Side-chain substitutions in a minibinder against carboxymethylenebutenolidase

The target was a bacterial carboxymethylenebutenolidase. Its binding site spanned helices and loops bearing aromatic, aliphatic and polar side chains.

Target sequence: MRPGILASLALLTTLACATEPAPSSTTATPPAGDDEVEPGASAGEPSATGILDEDSFKALHELNADEAPPLHGETIELAGTEAYLSLPEGASAPVPAVVVIHEWWGLNDHIRHWTDRLAEDGYAALAVDLYGGEVASDPDGAMTLMKSVDPAQAQAVLSAAHEFLASDPRVSADKQGVIGWCFGGGWSLRDAIATTDLDAAVIYYGHPVTDPEQLAGINASLLGVFANEDQAIPPETVDEFVKALEAAGKSIELHRYDAVHAFANPSNAKYDQDAAADAWEQVREFLAAQLRGI

Starting binder sequence: MKKDLKRILKRHKIKKIYLTKDNILIFELEDGSKLFLPIDALDDPNAPGGIVIYYDGPYEPNPENIEKEMTVEEVEKLL

Predicted structure:
Amino acid sequence: MRPGILASLALLTTLACATEPAPSSTTATPPAGDDEVEPGASAGEPSATGILDEDSFKALHELNADEAPPLHGETIELAGTEAYLSLPEGASAPVPAVVVIHEWWGLNDHIRHWTDRLAEDGYAALAVDLYGGEVASDPDGAMTLMKSVDPAQAQAVLSAAHEFLASDPRVSADKQGVIGWCFGGGWSLRDAIATTDLDAAVIYYGHPVTDPEQLAGINASLLGVFANEDQAIPPETVDEFVKALEAAGKSIELHRYDAVHAFANPSNAKYDQDAAADAWEQVREFLAAQLRGI
Amino acid sequence: MKKDLKRILKRHKIKKIYLTKDNILIFELEDGSKLFLPIDALDDPNAPGGIVIYYDGPYEPNPENIEKEMTVEEVEKLL
């Protein structure tokens, strides 16, 4: 019996600035064979889904069904929280690694699917939980959870994530990055500030730091994805961020799209498939260059 | 965050402003989208993740969480 999990079947596919929180849910199996058949499992059960193309990622929310694609990774304990680790199949340590930071909704299955996407590209991907196991189902809950985050604790979780990825025998990462969207985009930047040996950081429409003294600690290569019609983070804010980086002697690979905040989330009413696909291609190329030397 | 508040007040045609009991400003924009800004973040120019926008038109703030509706002039006093 899975009483609490079934109650969260409402598909919460949204990022912190999207239309719906994404639920974590799984359906029970009514097994019928004499083999150890589990939900969606059979002899030759496909491995967890690899990289979802944009149509498949969008359809995840539209299916709003008990048949969400299977997750590939595993839950691990990290600094008193539960994190989601996805490893590339067949890789041998050292494996380049990426920390993944959720939206204001919390660590839900859509973030786990993004994490699996990175693993398909050859990264040990670790999605952290900055909300202590909570996931919001509406904007009121999401704002409450976001306000409750202690910055020192969030930083401790991120430090623990990087330490895990550097030391775990399956990973032993020599190269590490971080990626996040909205709330998680802001924390991706703050991780780059605090983690002085970080190699790469990807920021999707996150609220920036504009103090050059704080930015001076960044040694990671930066890529930013921003939206020109973003009403929370308008172009003027991005311009200030770029100026502050330059004042600190830093630079950023900047990609700006004629789209709104959270355009890359397929569950957002204002999802922009073409912009999302282009941004992801730029991110994949950037991470490959910075973390894999290709 | 005070720069973000100034921009919100200048850039948008604001339909309504609510203050929640837990000190969040909710700006209902003319297009139905909602901006969320915690008042606690106004004194920290570098606060992470403090401002959010939500585009789902059906969402309405829970009235049990609303302390009061505010005018633009009242909000400007926070600057």
């Amino acid at each position: 019996m899975r009483p609490g999990i079934l109650a969260s079947l409402a598909l919460l596919t949204t990022l912190a600035c999207a239309t719906e929180p994404a639920p974590s849910s799984t359906t029970a199996t009514p097994p019928a064979g004499d083999d150890e058949v589990e939900p969606g499992a059979s002899a030759g059960e496909p491995s967890a889904t690899g990289i979802l193309d944009e149509d498949s990622f969008k359809a995840l929310h539209e299916l709003n069904a008990d048949e969400a694609p299977p997750l590939h990774g595993e839950t691990i304990e990290l600094a008193g929280t539960e994190a989601y680790l996805s490893l590339p199949e067949g890789a041998s340590a050292p494996v380049p690694a990426v920390v993944v930071i959720h939206e204001w909704w919390g660590l839900n299955d859509h973030i786990r699917h993004w994490t699996d996407r990175l693993a398909e590209d050859g990264y040990a991907a670790l999605a952290v939980d900055l909300y202590g196991g909570e996931v919001a189902s509406d904007p009121d809950g999401a704002m409450t959870l976001m306000k409750s985050v202690d910055p020192a604790q969030a930083q401790a979780v991120l430090s623990a994530a990087h330490e895990f990825l550097a030391s775990d025998p399956r990973v032993s990462a020599d190269k590490q990055g971080v990626i996040g969207w909205c709330f998680g985009g802001g924390w991706s930047l703050r991780d780059a500030i605090a983690t002085t040996d970080l190699d790469a950081a990807v920021i999707y429409y996150g609220h920036p730091v504009t103090d050059p003294e704080q930015l001076a600690g960044i040694n990671a290569s930066l890529l930013g994805v921003f939206a020109n019609e973003d009403q929370a983070i308008p172009p003027e804010t991005v311009d200030e961020f770029v100026k502050a980086l330059e004042a600190a002697g830093k630079s950023i690979e900047l990609h700006r799209y004629d789209a709104v905040h959270a355009f890359a989330n397929p569950s957002n009413a204002k999802y922009d498939q073409d912009a999302a696909a282009d941004a992801w291609e730029q991110v994949r190329e950037f991470l490959a260059a910075q973390l894999r030397g290709i | 965050m005070k720069k973000d508040l100034k921009r919100i007040l200048k850039r948008h045609k604001i339909k309504k402003i609510y203050l929640t009991k837990d000190n969040i400003l909710i700006f209902e924009l003319e297009d139905g989208s909602k901006l969320f800004l915690p008042i606690d973040a106004l004194d920290d120019p570098n606060a992470p993740g403090g401002i959010v926008i939500y585009y789902d038109g059906p969402y309405e703030p829970n009235p049990e969480n609303i302390e009061k509706e505010m005018t633009v002039e009242e909000v400007e006093k926070l600057l």

The binder had 79 residues, so every residue numbered above 100 here belongs to the target. All structures and binding outcomes were predictions from modeled interfaces, not measurements. Each candidate was compared with the incumbent, the best design so far, and only improvements were carried forward.

Ser33Tyr was predicted to be worse than the starting design. In the binder's third strand, serine had only grazed the target's Gln231, whereas tyrosine hydrogen-bonded to Lys270. The pose shifted, however, separating binder Ala47 from Arg190 and Pro48 from Trp187, losses that may have outweighed the new bond.

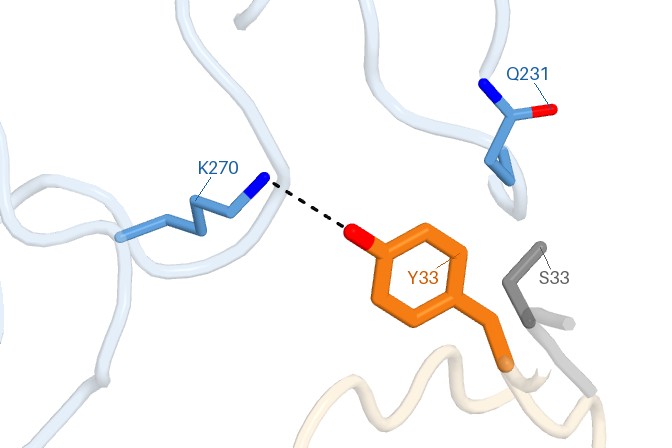
Ser33Tyr is shown with the old side chain gray, the new one orange, and target residues Gln231 and Lys270 blue. Dashes in these pictures mark polar contacts in a single prediction; the text counts only contacts that most of the models share.

When Tyr54Gln was introduced, the predicted complex was tighter, and this candidate became the incumbent. The fourth-strand tyrosine had rested on Trp105 and Pro139. In a shifted pose, glutamine lay against Gln231 and His261 and hydrogen-bonded to the Gln231 backbone, a plausible benefit of its amide. Binder Lys3 also gained a salt bridge to Glu240, although Asp4, Ala47 and Pro48 lost contacts.

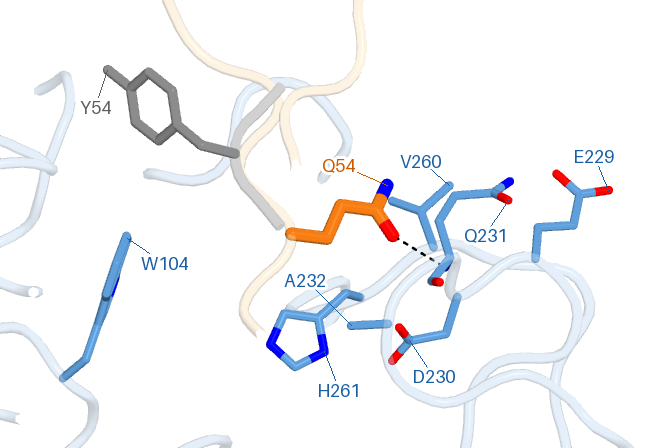
Tyr54Gln is shown among target residues including Trp104, Gln231, Ala232 and His261.

In simulations, the candidate combining Leu35Met, Asn46Gly and Pro58Val was predicted to bind less favorably than the incumbent. The third-strand methionine kept leucine's contact with Gln231 and added Ala232. In the loops, position 46 remained marginal and position 58 had no lasting contact. The pose moved, but these contacts did not explain the decline.

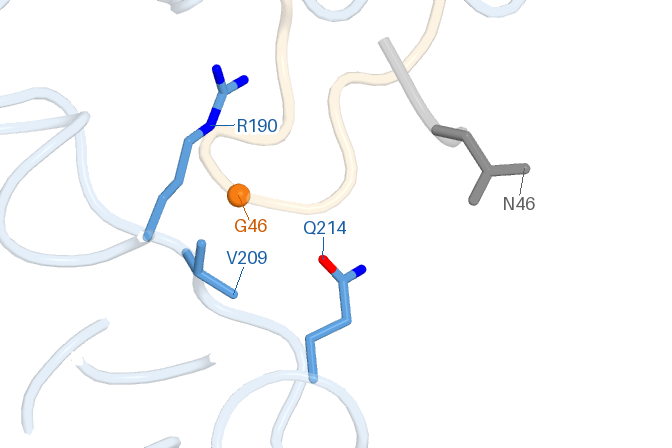
Asn46Gly is shown near target Arg190, Val209 and Gln214, with the old binder overlaid on the new pose.

Gln54Lys was predicted to be far worse than the incumbent. Lysine still touched Gln231 but lost the backbone hydrogen bond and the His261 contact. As the pose shifted, binder Pro38 left Lys147 and Ile51 met His207. A longer, charged side chain apparently could not reproduce the amide's fit.

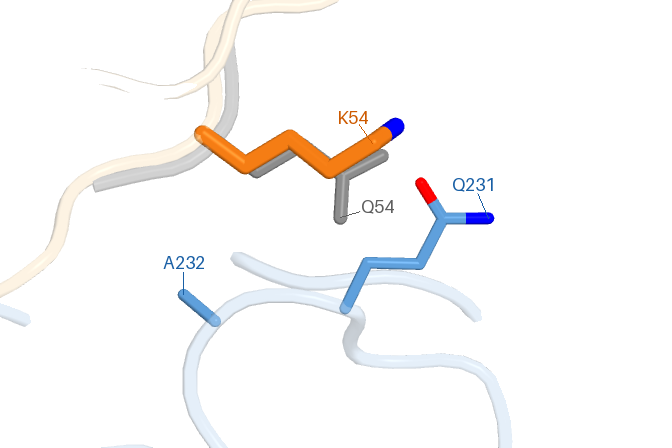
Gln54Lys is shown near target Gln231 and Ala232, with the old binder overlaid on the new pose.

When Asp31Glu, Ile53Leu and Asp56Lys were introduced together, the modeled complex was weaker. Despite a shifted pose, loop residue 31 still brushed Gln231, strand residue 53 met Trp104 and Met146, and loop residue 56 met Lys270. Leucine's different branching or a positive charge beside Lys270 could have been responsible, but neither was tested alone.

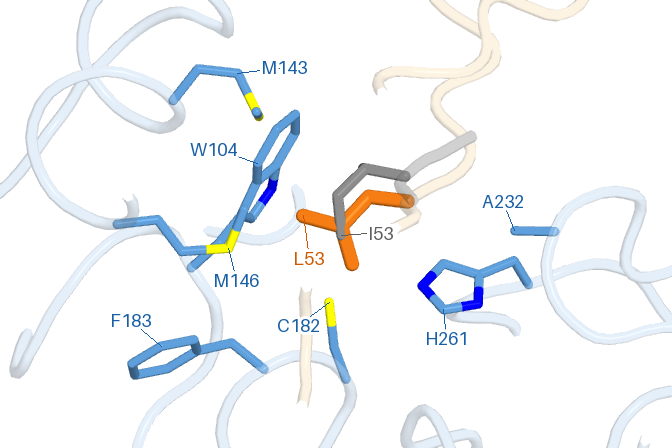
Ile53Leu is shown among target residues including Trp104, Met146 and Cys182.

The Asp4Thr candidate was computed to bind about as favorably as the incumbent. Aspartate in the first helix had hydrogen-bonded to His207, while threonine made no persistent contact, suggesting that this bond contributed little.

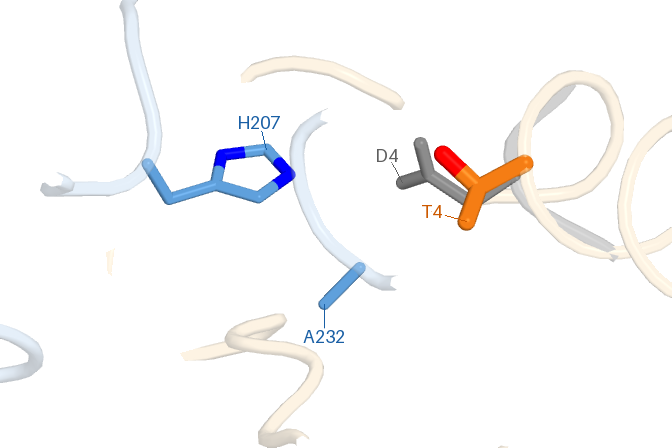
Asp4Thr is shown with target His207 and Ala232.

Against the incumbent, Asp56Pro was predicted to be worse. The loop residue lost its contact with Lys270, and the binder shifted. New contacts formed at Asn46, Pro48 and Ile51, but His12 lost its hydrogen bond to Gln231, Val52 left Ala232, and Ile53 left Trp104. Both the missing charge and proline's constrained backbone may have mattered.

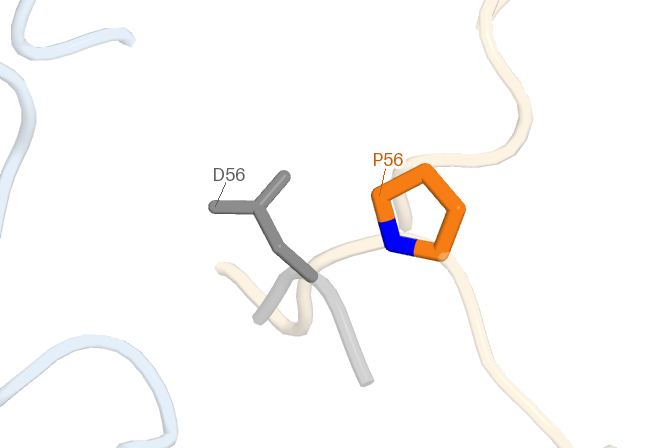
Asp56Pro is shown with the old binder overlaid on the new pose and no target residue near enough to draw.

With His12Asn, the predicted complex was tighter, and the substitution was retained. The smaller loop residue still lay against Gln231 but lacked histidine's hydrogen bond to it. Neighboring Arg11 formed one instead, and Val52 gained contact with His207, while Gln54 lost its packing against Gln231. The benefit may therefore have been indirect.

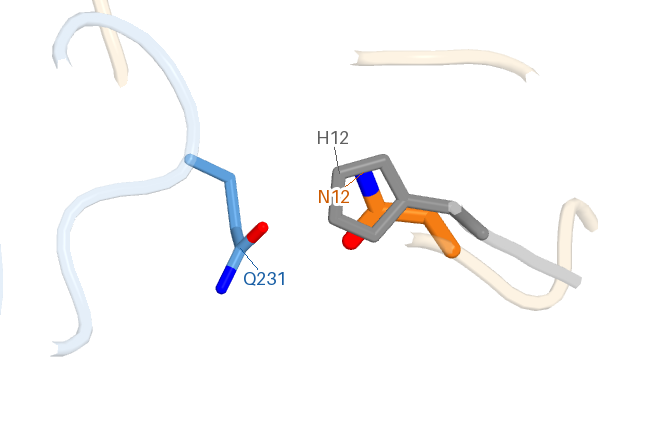
His12Asn is shown beside target Gln231.

In the modeled complex, Arg7Leu bound about as favorably as the new incumbent. Leucine preserved this helical position's packing against Pro234 and Glu236 but gave up a hydrogen bond to Thr237 and a salt bridge to Glu240. Those polar interactions seemed dispensable, perhaps because water competes for such partners.

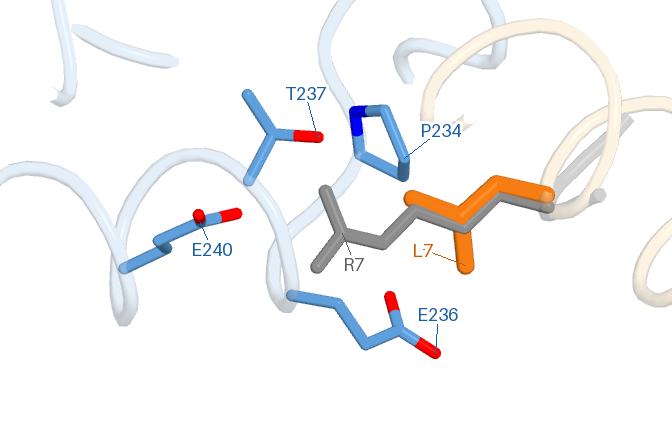
Arg7Leu is shown with target Pro234, Glu236, Thr237 and Glu240.

Arg7Tyr was predicted to be roughly equivalent to the incumbent. Tyrosine also covered Pro234 and Glu236, and replaced arginine's polar links with packing and a hydrogen bond at Glu240. Three quite different side chains thus served, probably through the packing they shared.

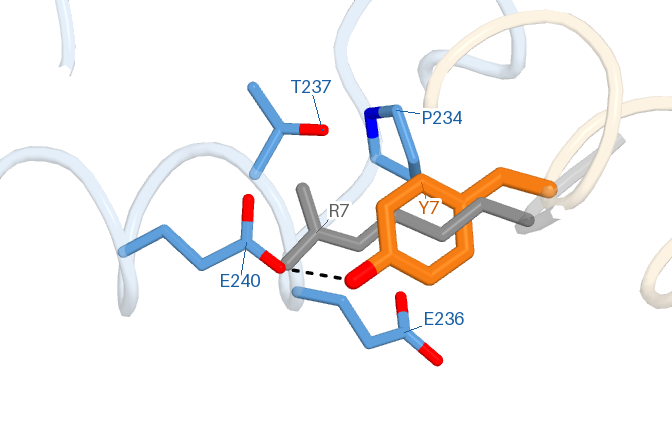
Arg7Tyr is shown with target Pro234, Glu236, Thr237 and Glu240.

When Val52Tyr was introduced, the computed complex was weaker. The loop valine had touched both His207 and Ala232, whereas tyrosine kept only His207. A compact side chain apparently fitted between the two better than a large ring.

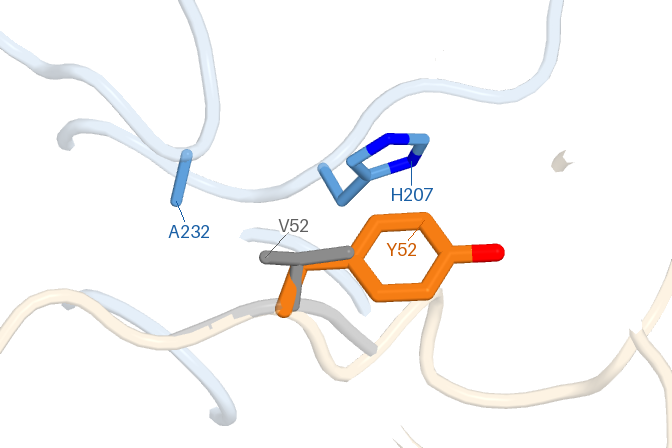
Val52Tyr is shown with target His207 and Ala232.

In simulations, the candidate carrying Asp22Asn, Pro45Glu and Ile53Val was predicted to bind more favorably, and it became the incumbent. In the loops, residue 22 kept its backbone hydrogen bond to Lys147 and residue 45 still lacked a stable partner. Val53 retained Trp104 and Met146 and added Cys182. Elsewhere, Asn12 hydrogen-bonded to Gln231 and Pro48 met Arg190. The smaller valine may have seated better, but no single substitution could be credited.

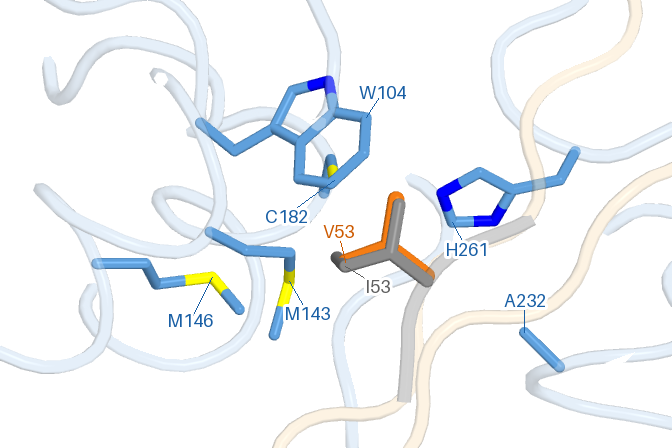
Ile53Val is shown among target residues including Trp104, Met146 and Cys182.

Asn46Asp was predicted to be on a par with this incumbent. Both loop residues touched Val209 and hydrogen-bonded to Arg190 and Thr210. Aspartate added packing against Thr210 and a bond to the Asp211 backbone, but repulsion from that residue's like charge may have canceled the gain.

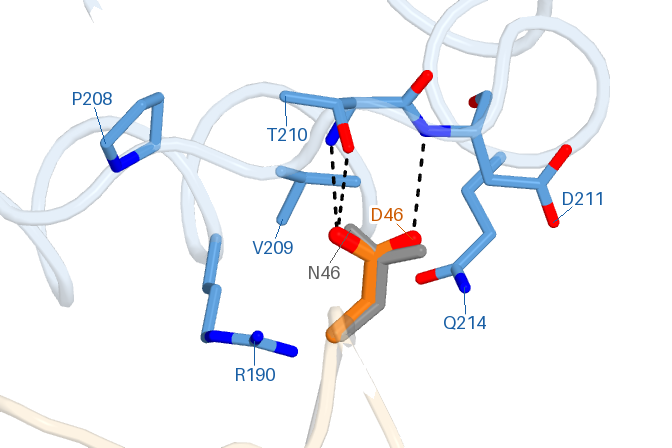
Asn46Asp is shown among target residues including Arg190, Val209, Thr210 and Asp211.

When Ala47Ser was introduced, predicted binding was essentially unchanged. Either small loop residue merely skimmed Arg190. New contacts from binder Asn22 to Thr144 and Pro38 to Lys147 brought no evident advantage.

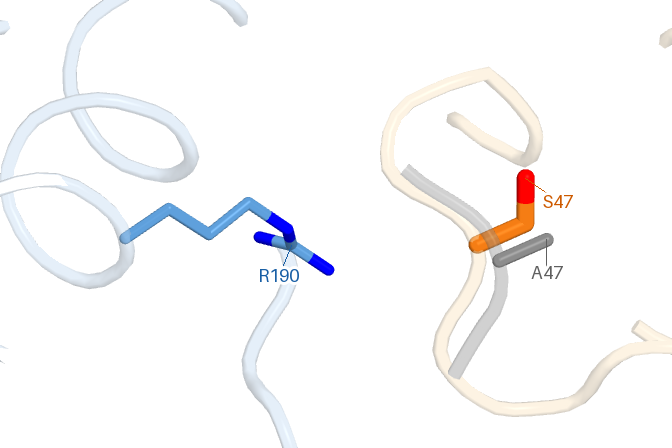
Ala47Ser is shown beside target Arg190.

The Phe36Tyr candidate was modeled to bind about as favorably as the incumbent. Both third-strand rings rested on Trp104, Pro139 and Met143, suggesting that the ring did the work and the hydroxyl was simply tolerated. Added contacts at binder Asn22, Tyr59 and Asn62 made no clear difference.

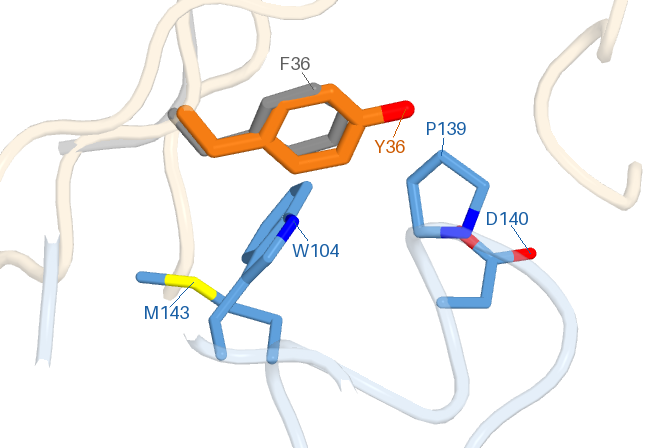
Phe36Tyr is shown with target Trp104, Pro139, Asp140 and Met143.

Pro48Gln, Val53Leu and Tyr55Val together were predicted to be worse than the incumbent. Loop residue 48 kept Pro151 and exchanged Arg190 for Trp187. In the fourth strand, residue 53 lost Cys182 and residue 55 lost Trp105, while Arg7, Asn12 and Ile51 lost contacts elsewhere. Poorer hydrophobic packing was a plausible cause, though the substitutions were not separated.

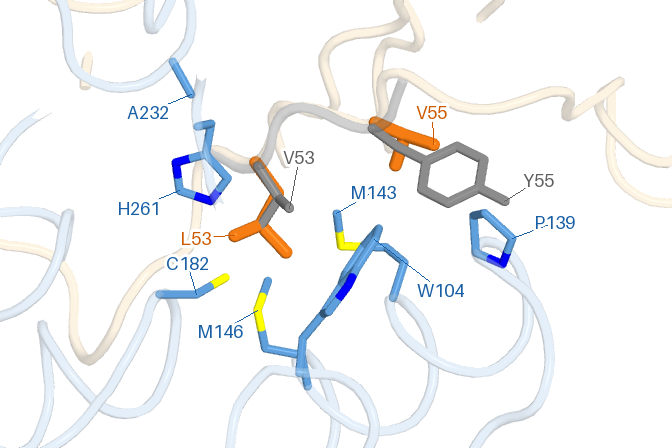
Val53Leu and Tyr55Val are shown among target residues including Trp104, Pro139, Met146 and Cys182.

With Tyr59Phe, the predicted complex was about as tight as the incumbent's. The loop ring stayed against Pro139 and Asp140 but lost its hydrogen bond to Asp140. That bond was either minor or offset by a new backbone bond from binder Asn62 to the same residue.

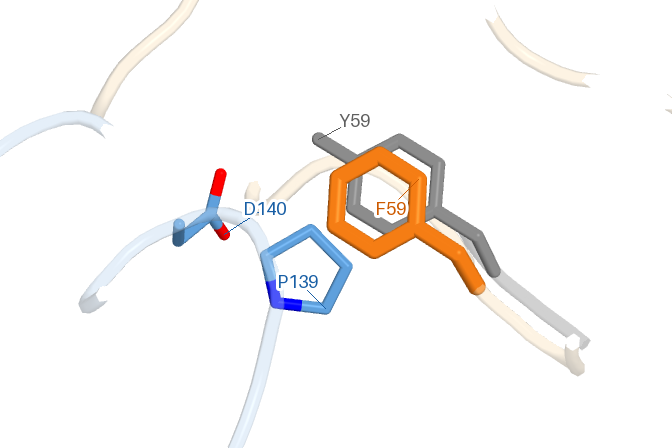
Tyr59Phe is shown with target Pro139 and Asp140.

The best design carried His12Asn, Asp22Asn, Pro45Glu, Ile53Val and Tyr54Gln. It was predicted to bind far better than the start, with a confidently modeled interface.

Final binder sequence: MKKDLKRILKRNKIKKIYLTKNNILIFELEDGSKLFLPIDALDDENAPGGIVVQYDGPYEPNPENIEKEMTVEEVEKLL

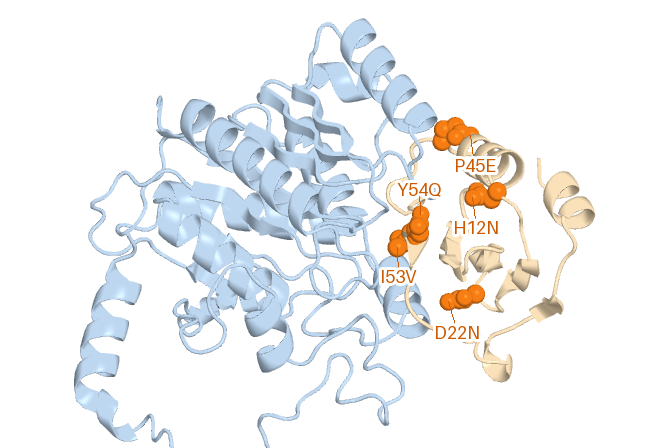
The final complex is shown with the target pale blue, the binder pale orange and the substituted side chains as orange spheres.

The predictions favored a binder that covered the target's hydrophobic surface around Trp104, Trp105, Pro139, Met143 and Met146, using aromatic rings at positions 36, 55 and 59 and valine at 53. The evidence at 53 and 55 came only from combined substitutions. Beside this surface, they favored compact valine at 52, glutamine at 54 to reach the Gln231 backbone, and asparagine at 12 against the same residue. Aspartate at 56 paired with Lys270, while position 7 accepted varied side chains that packed against Pro234 and Glu236.

The predictions disfavored lysine at 54 most strongly, and also tyrosine at 33 or 52 and proline at 56. Leucine at 53 was suspect, having appeared in two poorer combinations. Individual hydrogen bonds from positions 4, 7 and 59 could be given up with little predicted cost.